Tuning a minibinder against a short-chain dehydrogenase/reductase

The target is an SDR family NAD(P)-dependent oxidoreductase from Actinomycetes, possibly a single domain of it: MEAAAAHVEHEFGRLDLLINNAAISRDQERTPSRLPVADLRAVYETNVIGVVAVTNAMLPLLRRSEAGRVVNVSSGLGTFAFLADQESEWRQYATLLGYNSSKAALNAVTLIYAEELRDTPIKVYAVAPGFCATDLNGFIGTLTAGEGGEHVARQATLPDARTGVFLSEQGGTNPW

The starting design is a 67-residue minibinder: MIIILVLKDPDDPDVDRVLTFASDPDEPDDLVLVSEIRITPDGVTSSIADVNEEKLIEVIAKAFENS

Predicted structure:
């Protein structure tokens, strides 16, 4: 990652927006107590630790922008509001231990960086692509992949960013 | 405007893709891919000229399609 940051510094000198969209799921086993720990580790390495590594590497370049942003692509499946909601129409996805818990951790990471950078022009916030029938192999959703991508791009490039929020694809904010 | 998008390669979870998009000051909404850096277990490679027509939305949408 530091080689990538050095390349961007050399070619462009600054960074205005970092979008952390790298994520994997290893929840083929949907019984949490049977999920291999190695799969959980791989999910956390990408969805949590990787985001921290990228953000730290790019932060010096973001500080050179007049209005830098870090946008973390998260999921409503990672909110404690969803995880605790026994009446959710999406309860069948409540047991994705690796994915859901990693997105909850990413939400915490988002808030922690937002707090560090609160006295700077840099905004740190989370976005959701919506409930897309995409990357989770038969994940039932109301959105196409194209619609999910449009939501992410729009939310990441809003003219007036707020720090420490989780933007909803439906407008407004999600609970954490 | 200079944007970095970080993705996983959909076919190889050991590969990170670091994509840079840029726009002219006169056309801030026209964000096009200007470079890609691939980070693999074996090293880092970059590509600049072959990718500067893809738009940010198109690349994000492809990332959601592959699972």
């Amino acid at each position: 990652m530091e080689a990538a940051a050095a390349h961007v510094e050399h070619e462009f000198g600054r960074l205005d927006l970092l979008i952390n969209n790298a994520a994997i799921s290893r929840d083929q086993e949907r019984t949490p107590s049977r999920l291999p720990v190695a799969d959980l580790r791989a999910v956390y390495e990408t969805n949590v630790i990787g985001v921290v590594a990228v953000t730290n590497a790019m932060l010096p370049l973001l500080r050179r922008s007049e209005a830098g942003r870090v946008v973390n692509v998260s999921s409503g499946l990672g909110t404690f509001a969803f995880l605790a909601d026994q009446e959710s129409e999406w309860r069948q996805y409540a047991t994705l231990l690796g994915y859901n818990s990693s997105k909850a951790a990413l939400n915490a990471v988002t808030l922690i960086y937002a707090e560090e950078l609160r006295d700077t022009p840099i905004k740190v916030y989370a976005v959701a692509p919506g409930f897309c029938a995409t990357d989770l192999n038969g994940f039932i959703g109301t959105l196409t992949a194209g619609e999910g991508g449009e939501h992410v791009a729009r939310q990441a490039t809003l003219p007036d960013a707020r720090t420490g929020v989780f933007l909803s694809e439906q407008g407004g904010t999600n609970p954490w | 405007m200079i944007i970095i998008l970080v993705l996983k390669d959909p076919d190889d979870p050991d590969v990170d893709r670091v994509l840079t998009f840029a726009s002219d000051p006169d056309e801030p909404d026209d964000l096009v891919l200007v470079s890609e850096i691939r980070i693999t277990p074996d090293g880092v490679t970059s590509s600049i000229a072959d990718v500067n027509e893809e738009k940010l939305i198109e690349v994000i949408a492809k990332a959601f399609e592959n699972s």

The site centers on a target strand running from Leu17 to Asn20, which pairs with the binder's first strand through backbone hydrogen bonds. On one side, the binder's sheet meets helical target residues including Ala4, Val8 and Phe12. On the other, its helix lies along the target helix spanning Ala145 to Thr157. All structures and outcomes here come from computer prediction, so real binding may differ.

The first round puts arginine in place of the binder's Asn66, and predicted binding stays where it was. Both side chains only graze the target's Asp135. Arginine could in principle form a salt bridge with that aspartate, but none appears, and the starting design remains the baseline.

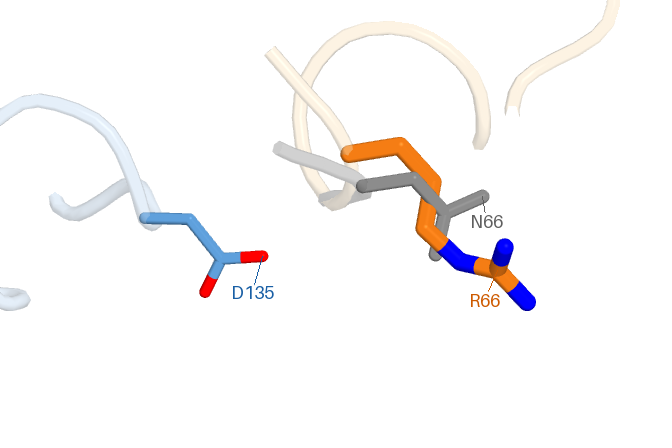
Arginine in place of Asn66 near the target's Asp135, with the old side chain gray, the new one orange and target residues blue. Dashes in these pictures mark polar contacts in a single prediction; a bond that most other predictions lack is treated as absent in the text.

Next is leucine in place of the binder's Phe64: modelled binding holds steady. The ring touches the target's Pro129, Ala145, Gly148, Gly149 and Val152, while leucine reaches only Pro129 and Gly148. Elsewhere, binder Val44 picks up target Ala3. A smaller hydrophobic group seems sufficient here, but with no gain, phenylalanine stays.

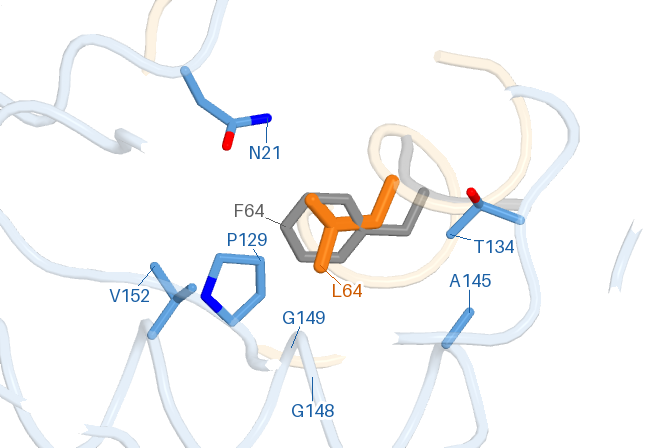
Leucine in place of Phe64, with target residues including Pro129, Gly148 and Val152.

Valine in place of the binder's Ile48 seems inconsequential for predicted binding. Isoleucine merely brushes the target's His7, and valine has no lasting contact, so there is probably little to lose. Binder Met1 and Val44 gain contacts with target Asp16 and Ala3, respectively, but the baseline is unchanged.

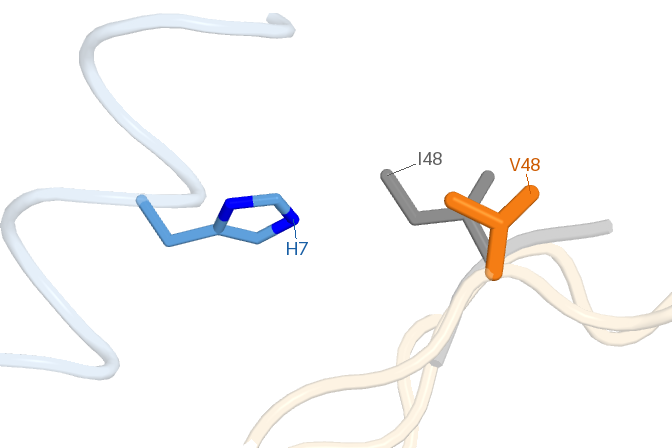
Valine in place of Ile48, with the target's His7.

When you put phenylalanine in place of the binder's Ala63, expected affinity falls. This helix position goes from skimming the target's Asn21 to resting against it. More contact need not help: a bulky nonpolar ring may be a poor neighbor for a polar amide. Alanine stays.

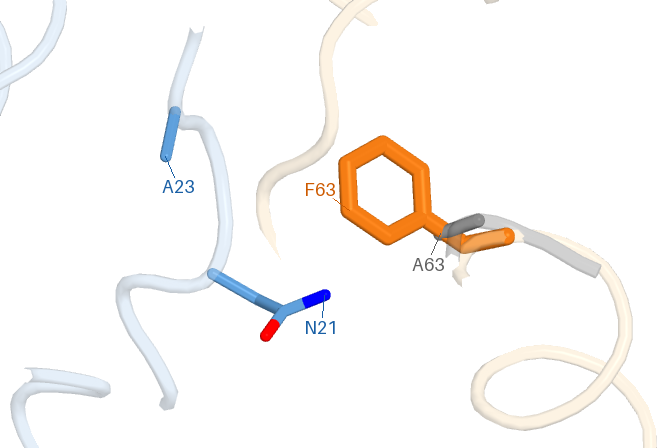
Phenylalanine in place of Ala63, with the target's Asn21 and Ala23.

With glycine in place of the binder's Lys8, predicted binding is reduced. Lysine's long side chain extends from the first strand to the target's Ala22, Ile24 and Thr46, whereas glycine retains only a faint touch on Ala22. Lost packing and a more flexible backbone could both contribute, and the mutation is dropped.

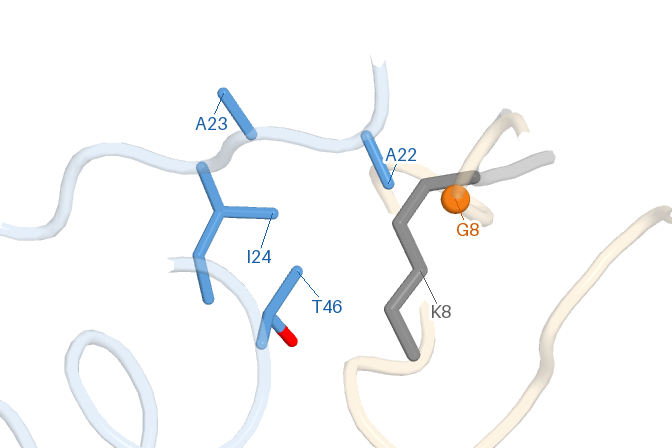
Glycine in place of Lys8, with target residues including Ala22, Ile24 and Thr46.

The following round tries tyrosine in place of the binder's Ile2, and computed affinity worsens. Either residue lies against the target's Phe12 and hydrogen-bonds with Asp16 and Leu17, so the contacts do not explain the loss. Perhaps the compact, branched isoleucine fits this strand position better. It is retained.

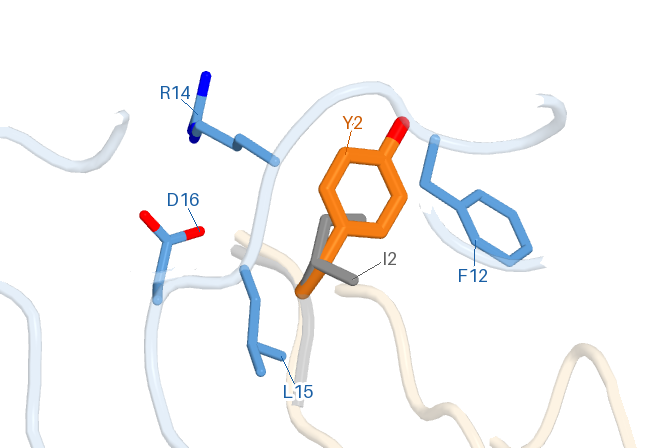
Tyrosine in place of Ile2, with target residues including Phe12 and Asp16.

When it comes to leucine in place of the binder's Val6, modelled binding gets worse. The backbone bonds to the target's Ile19, Asn21 and Ala22 survive, as does the contact with Val54. With the same partners on both sides of the change, shape or valine's greater preference for strands is only a possible explanation. Valine stays.

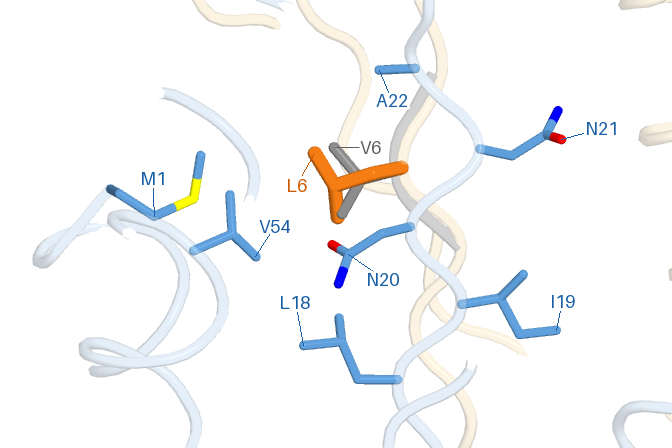
Leucine in place of Val6, with target residues including Ile19, Asn21, Ala22 and Val54.

Glycine in place of the binder's Met1: predicted binding deteriorates sharply. Methionine opens the pairing strand and leans on the target's Leu17. With glycine, the binder can no longer be placed reliably, so there are no new contacts to read. Losing a hydrophobic anchor may loosen this end of the strand, and the mutation is discarded.

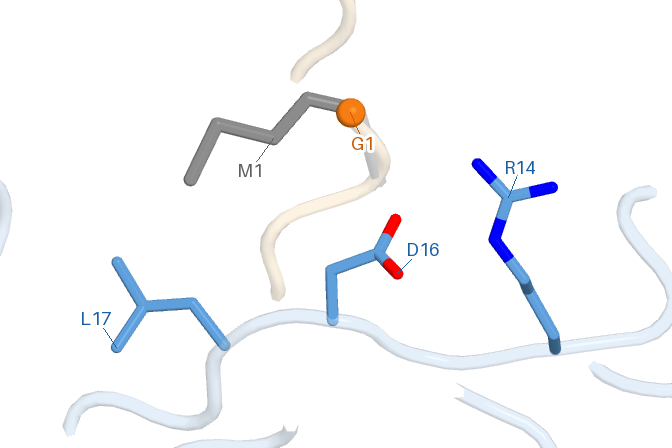
Glycine in place of Met1, with the target's Arg14, Asp16 and Leu17.

Glutamate in place of the binder's Ile3 appears highly unfavorable to predicted binding. Isoleucine sits against the target's Leu17 and Ile19, while the glutamate variant yields no trustworthy arrangement of the complex. Burying a negative charge against two hydrophobic side chains is the likely problem. The baseline stands.

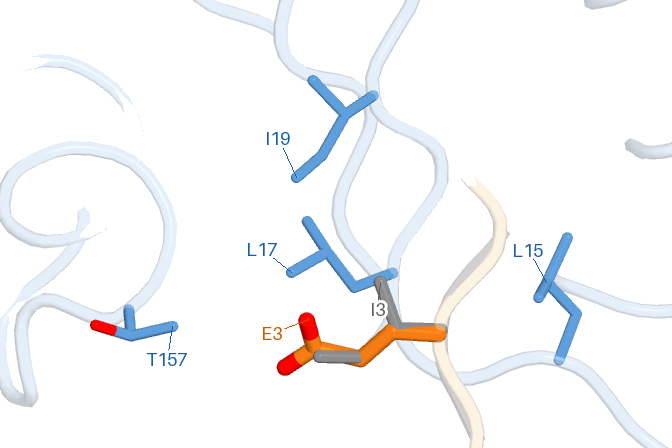
Glutamate in place of Ile3, with target residues including Leu17 and Ile19.

Put alanine in place of the binder's Val6, and expected affinity falls. The backbone bonds and the contact with target Val54 persist, although neighboring binder Leu7 loses the target's Asn21. Since larger and smaller replacements both do worse, valine probably offers a useful combination of size and strand-favoring branching, and it stays.

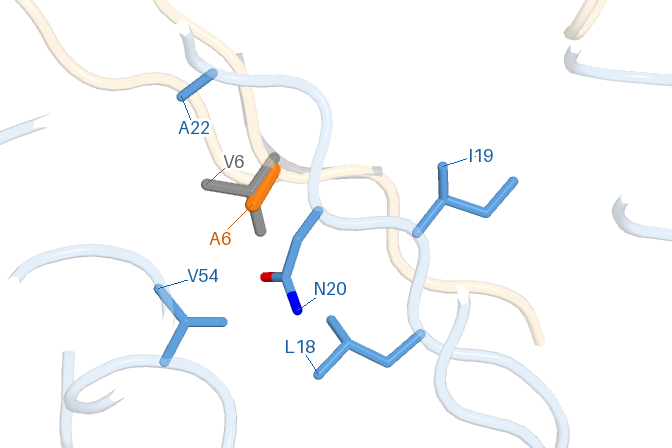
Alanine in place of Val6, with target residues including Ile19, Ala22 and Val54.

With phenylalanine in place of the binder's Leu56, predicted binding is maintained. From the helix, the ring keeps leucine's contact with target Ile19 and adds Ala153. Meanwhile binder Ile2 gains target Leu15, but binder Ile3 and Ile57 lose target Ile19 and Glu150, respectively. These shifts may cancel out, and leucine remains.

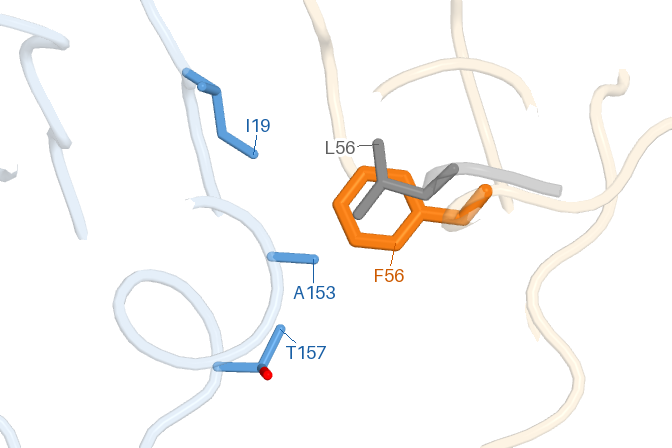
Phenylalanine in place of Leu56, with the target's Ile19, Ala153 and Thr157.

Another round tries methionine in place of the binder's Ile4, and computed affinity is about the same. Methionine trades the target's Val8 for Ala4 while keeping Leu15, Leu18, Met58 and the backbone bonds to Leu17 and Ile19. Binder Leu7 slips off target Asn21. This hydrophobic pocket seems to accept either shape, and the mutation is not adopted.

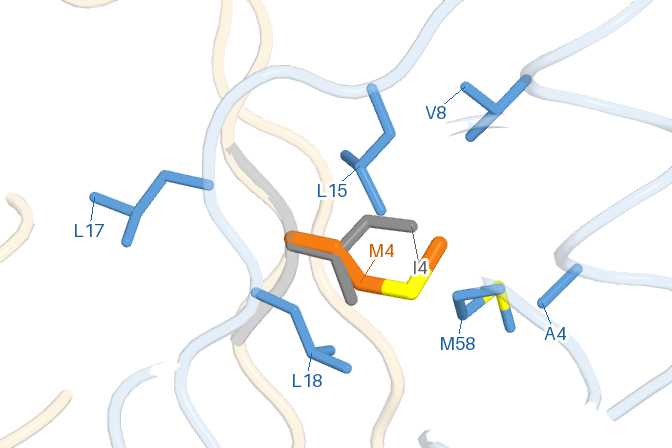
Methionine in place of Ile4, with target residues including Ala4, Val8, Leu18 and Met58.

As for valine in place of the binder's Ile3, predicted binding gets better. The shorter side chain keeps the target's Leu17 but loses Ile19. Binder Met1 gains target Asp16 and binder Val44 gains target Ala3, though both contacts also appeared without benefit when Ile48 was changed. Valine remains hydrophobic and branched, unlike glutamate, and may let the strand settle more comfortably. This design becomes the baseline.

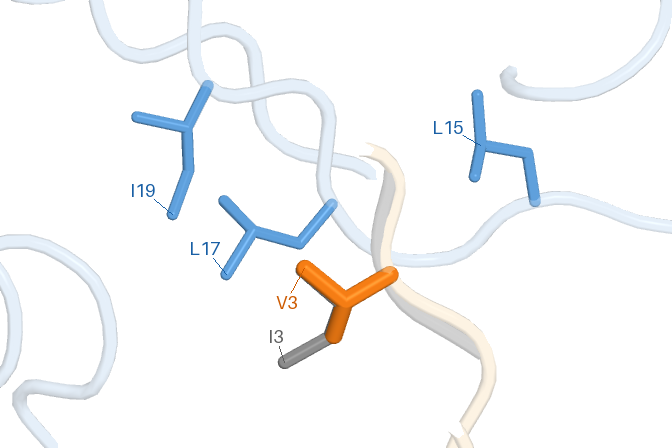
Valine in place of Ile3, with the target's Leu15, Leu17 and Ile19.

Alanine in place of the binder's Ile4: modelled binding holds steady against the new baseline. Alanine gives up the target's Val8, Leu18 and Met58, keeping Leu15 and the backbone bonds. The target's Met1 also switches partners, from binder Val18 to binder Asp16. Together with the methionine result, this suggests the backbone matters more here than filling the pocket. Isoleucine stays.

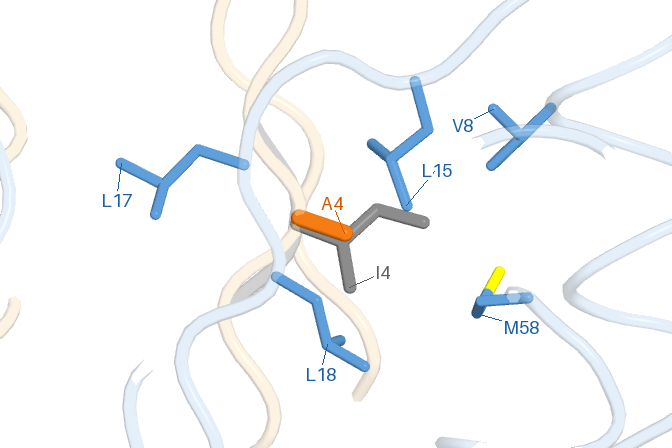
Alanine in place of Ile4, with target residues including Val8, Leu15, Leu18 and Met58.

Proline in place of the binder's Ile57 proves favorable to predicted binding. In the current baseline, isoleucine touches only the target's Ala153, while proline also reaches Glu150. Binder Leu56 gains target Ala153, and binder Lys8 loses its contact with target Ile24 and a hydrogen bond to Thr46. Proline often disrupts helices, but here its compact ring may help seat one helix against the other. It joins Val3 in the baseline.

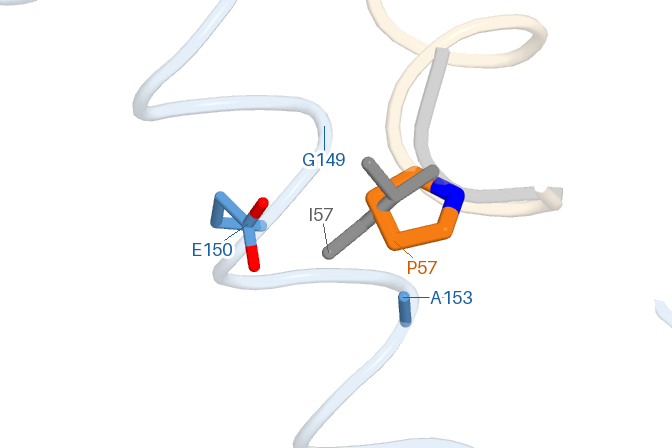
Proline in place of Ile57, with the target's Gly149, Glu150 and Ala153.

When you put phenylalanine in place of the binder's Leu7, expected affinity drops. Both residues contact the target's Asn21. Binder Leu5 now reaches Asn21 too, and binder Lys8 regains target Ile24, so lost contacts are not the explanation. As at position 63, an aromatic ring may sit poorly beside this polar residue. Leucine stays.

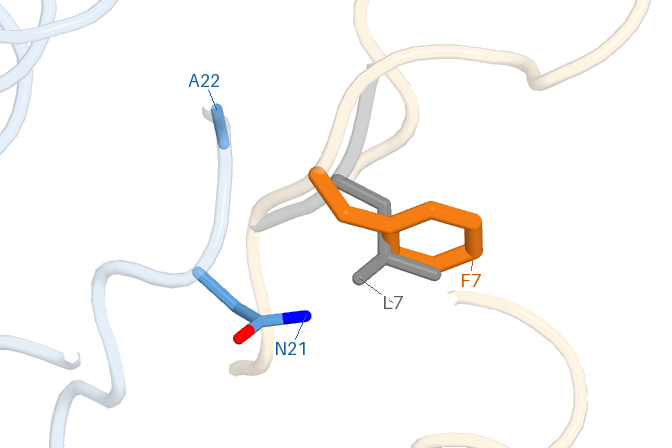
Phenylalanine in place of Leu7, with the target's Asn21 and Ala22.

The best design overall carries valine in place of Ile3 and proline in place of Ile57: MIVILVLKDPDDPDVDRVLTFASDPDEPDDLVLVSEIRITPDGVTSSIADVNEEKLPEVIAKAFENS

Its predicted binding is far better than that of the starting design, and its interface is modelled with confidence. In this complex, binder Val3 touches both Leu17 and Ile19 of the target, and the backbone of binder Ser67 hydrogen-bonds with target Asp135 and Leu136.

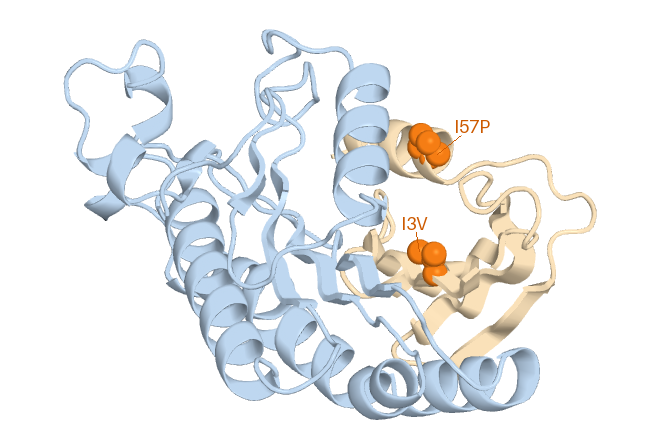
The final complex, with the target pale blue, the binder pale orange and the side chains that differ from the start as orange spheres.

For this target, the predictions favor a binder strand that pairs along target residues Asp16 to Ala22, with backbone bonds from binder positions 2, 4 and 6. The preferred side chains are methionine at position 1 against the target's Leu17, isoleucine at 2 against Phe12, valine at 3 over Leu17 and Ile19, and valine at 6 against Val54. Lysine at position 8 extends the interface to the target's Ala22 and Thr46. Position 4 tolerates nonpolar side chains of quite different sizes.

On the binder's helix, the predictions favor proline at position 57, facing the target's Glu150 and Ala153, and accept either leucine or phenylalanine at 56 and 64. They argue against a negative charge at binder position 3, glycine at 1 or 8, tyrosine at 2, leucine or alanine at 6, and phenylalanine at 7 or 63, beside the target's Asn21.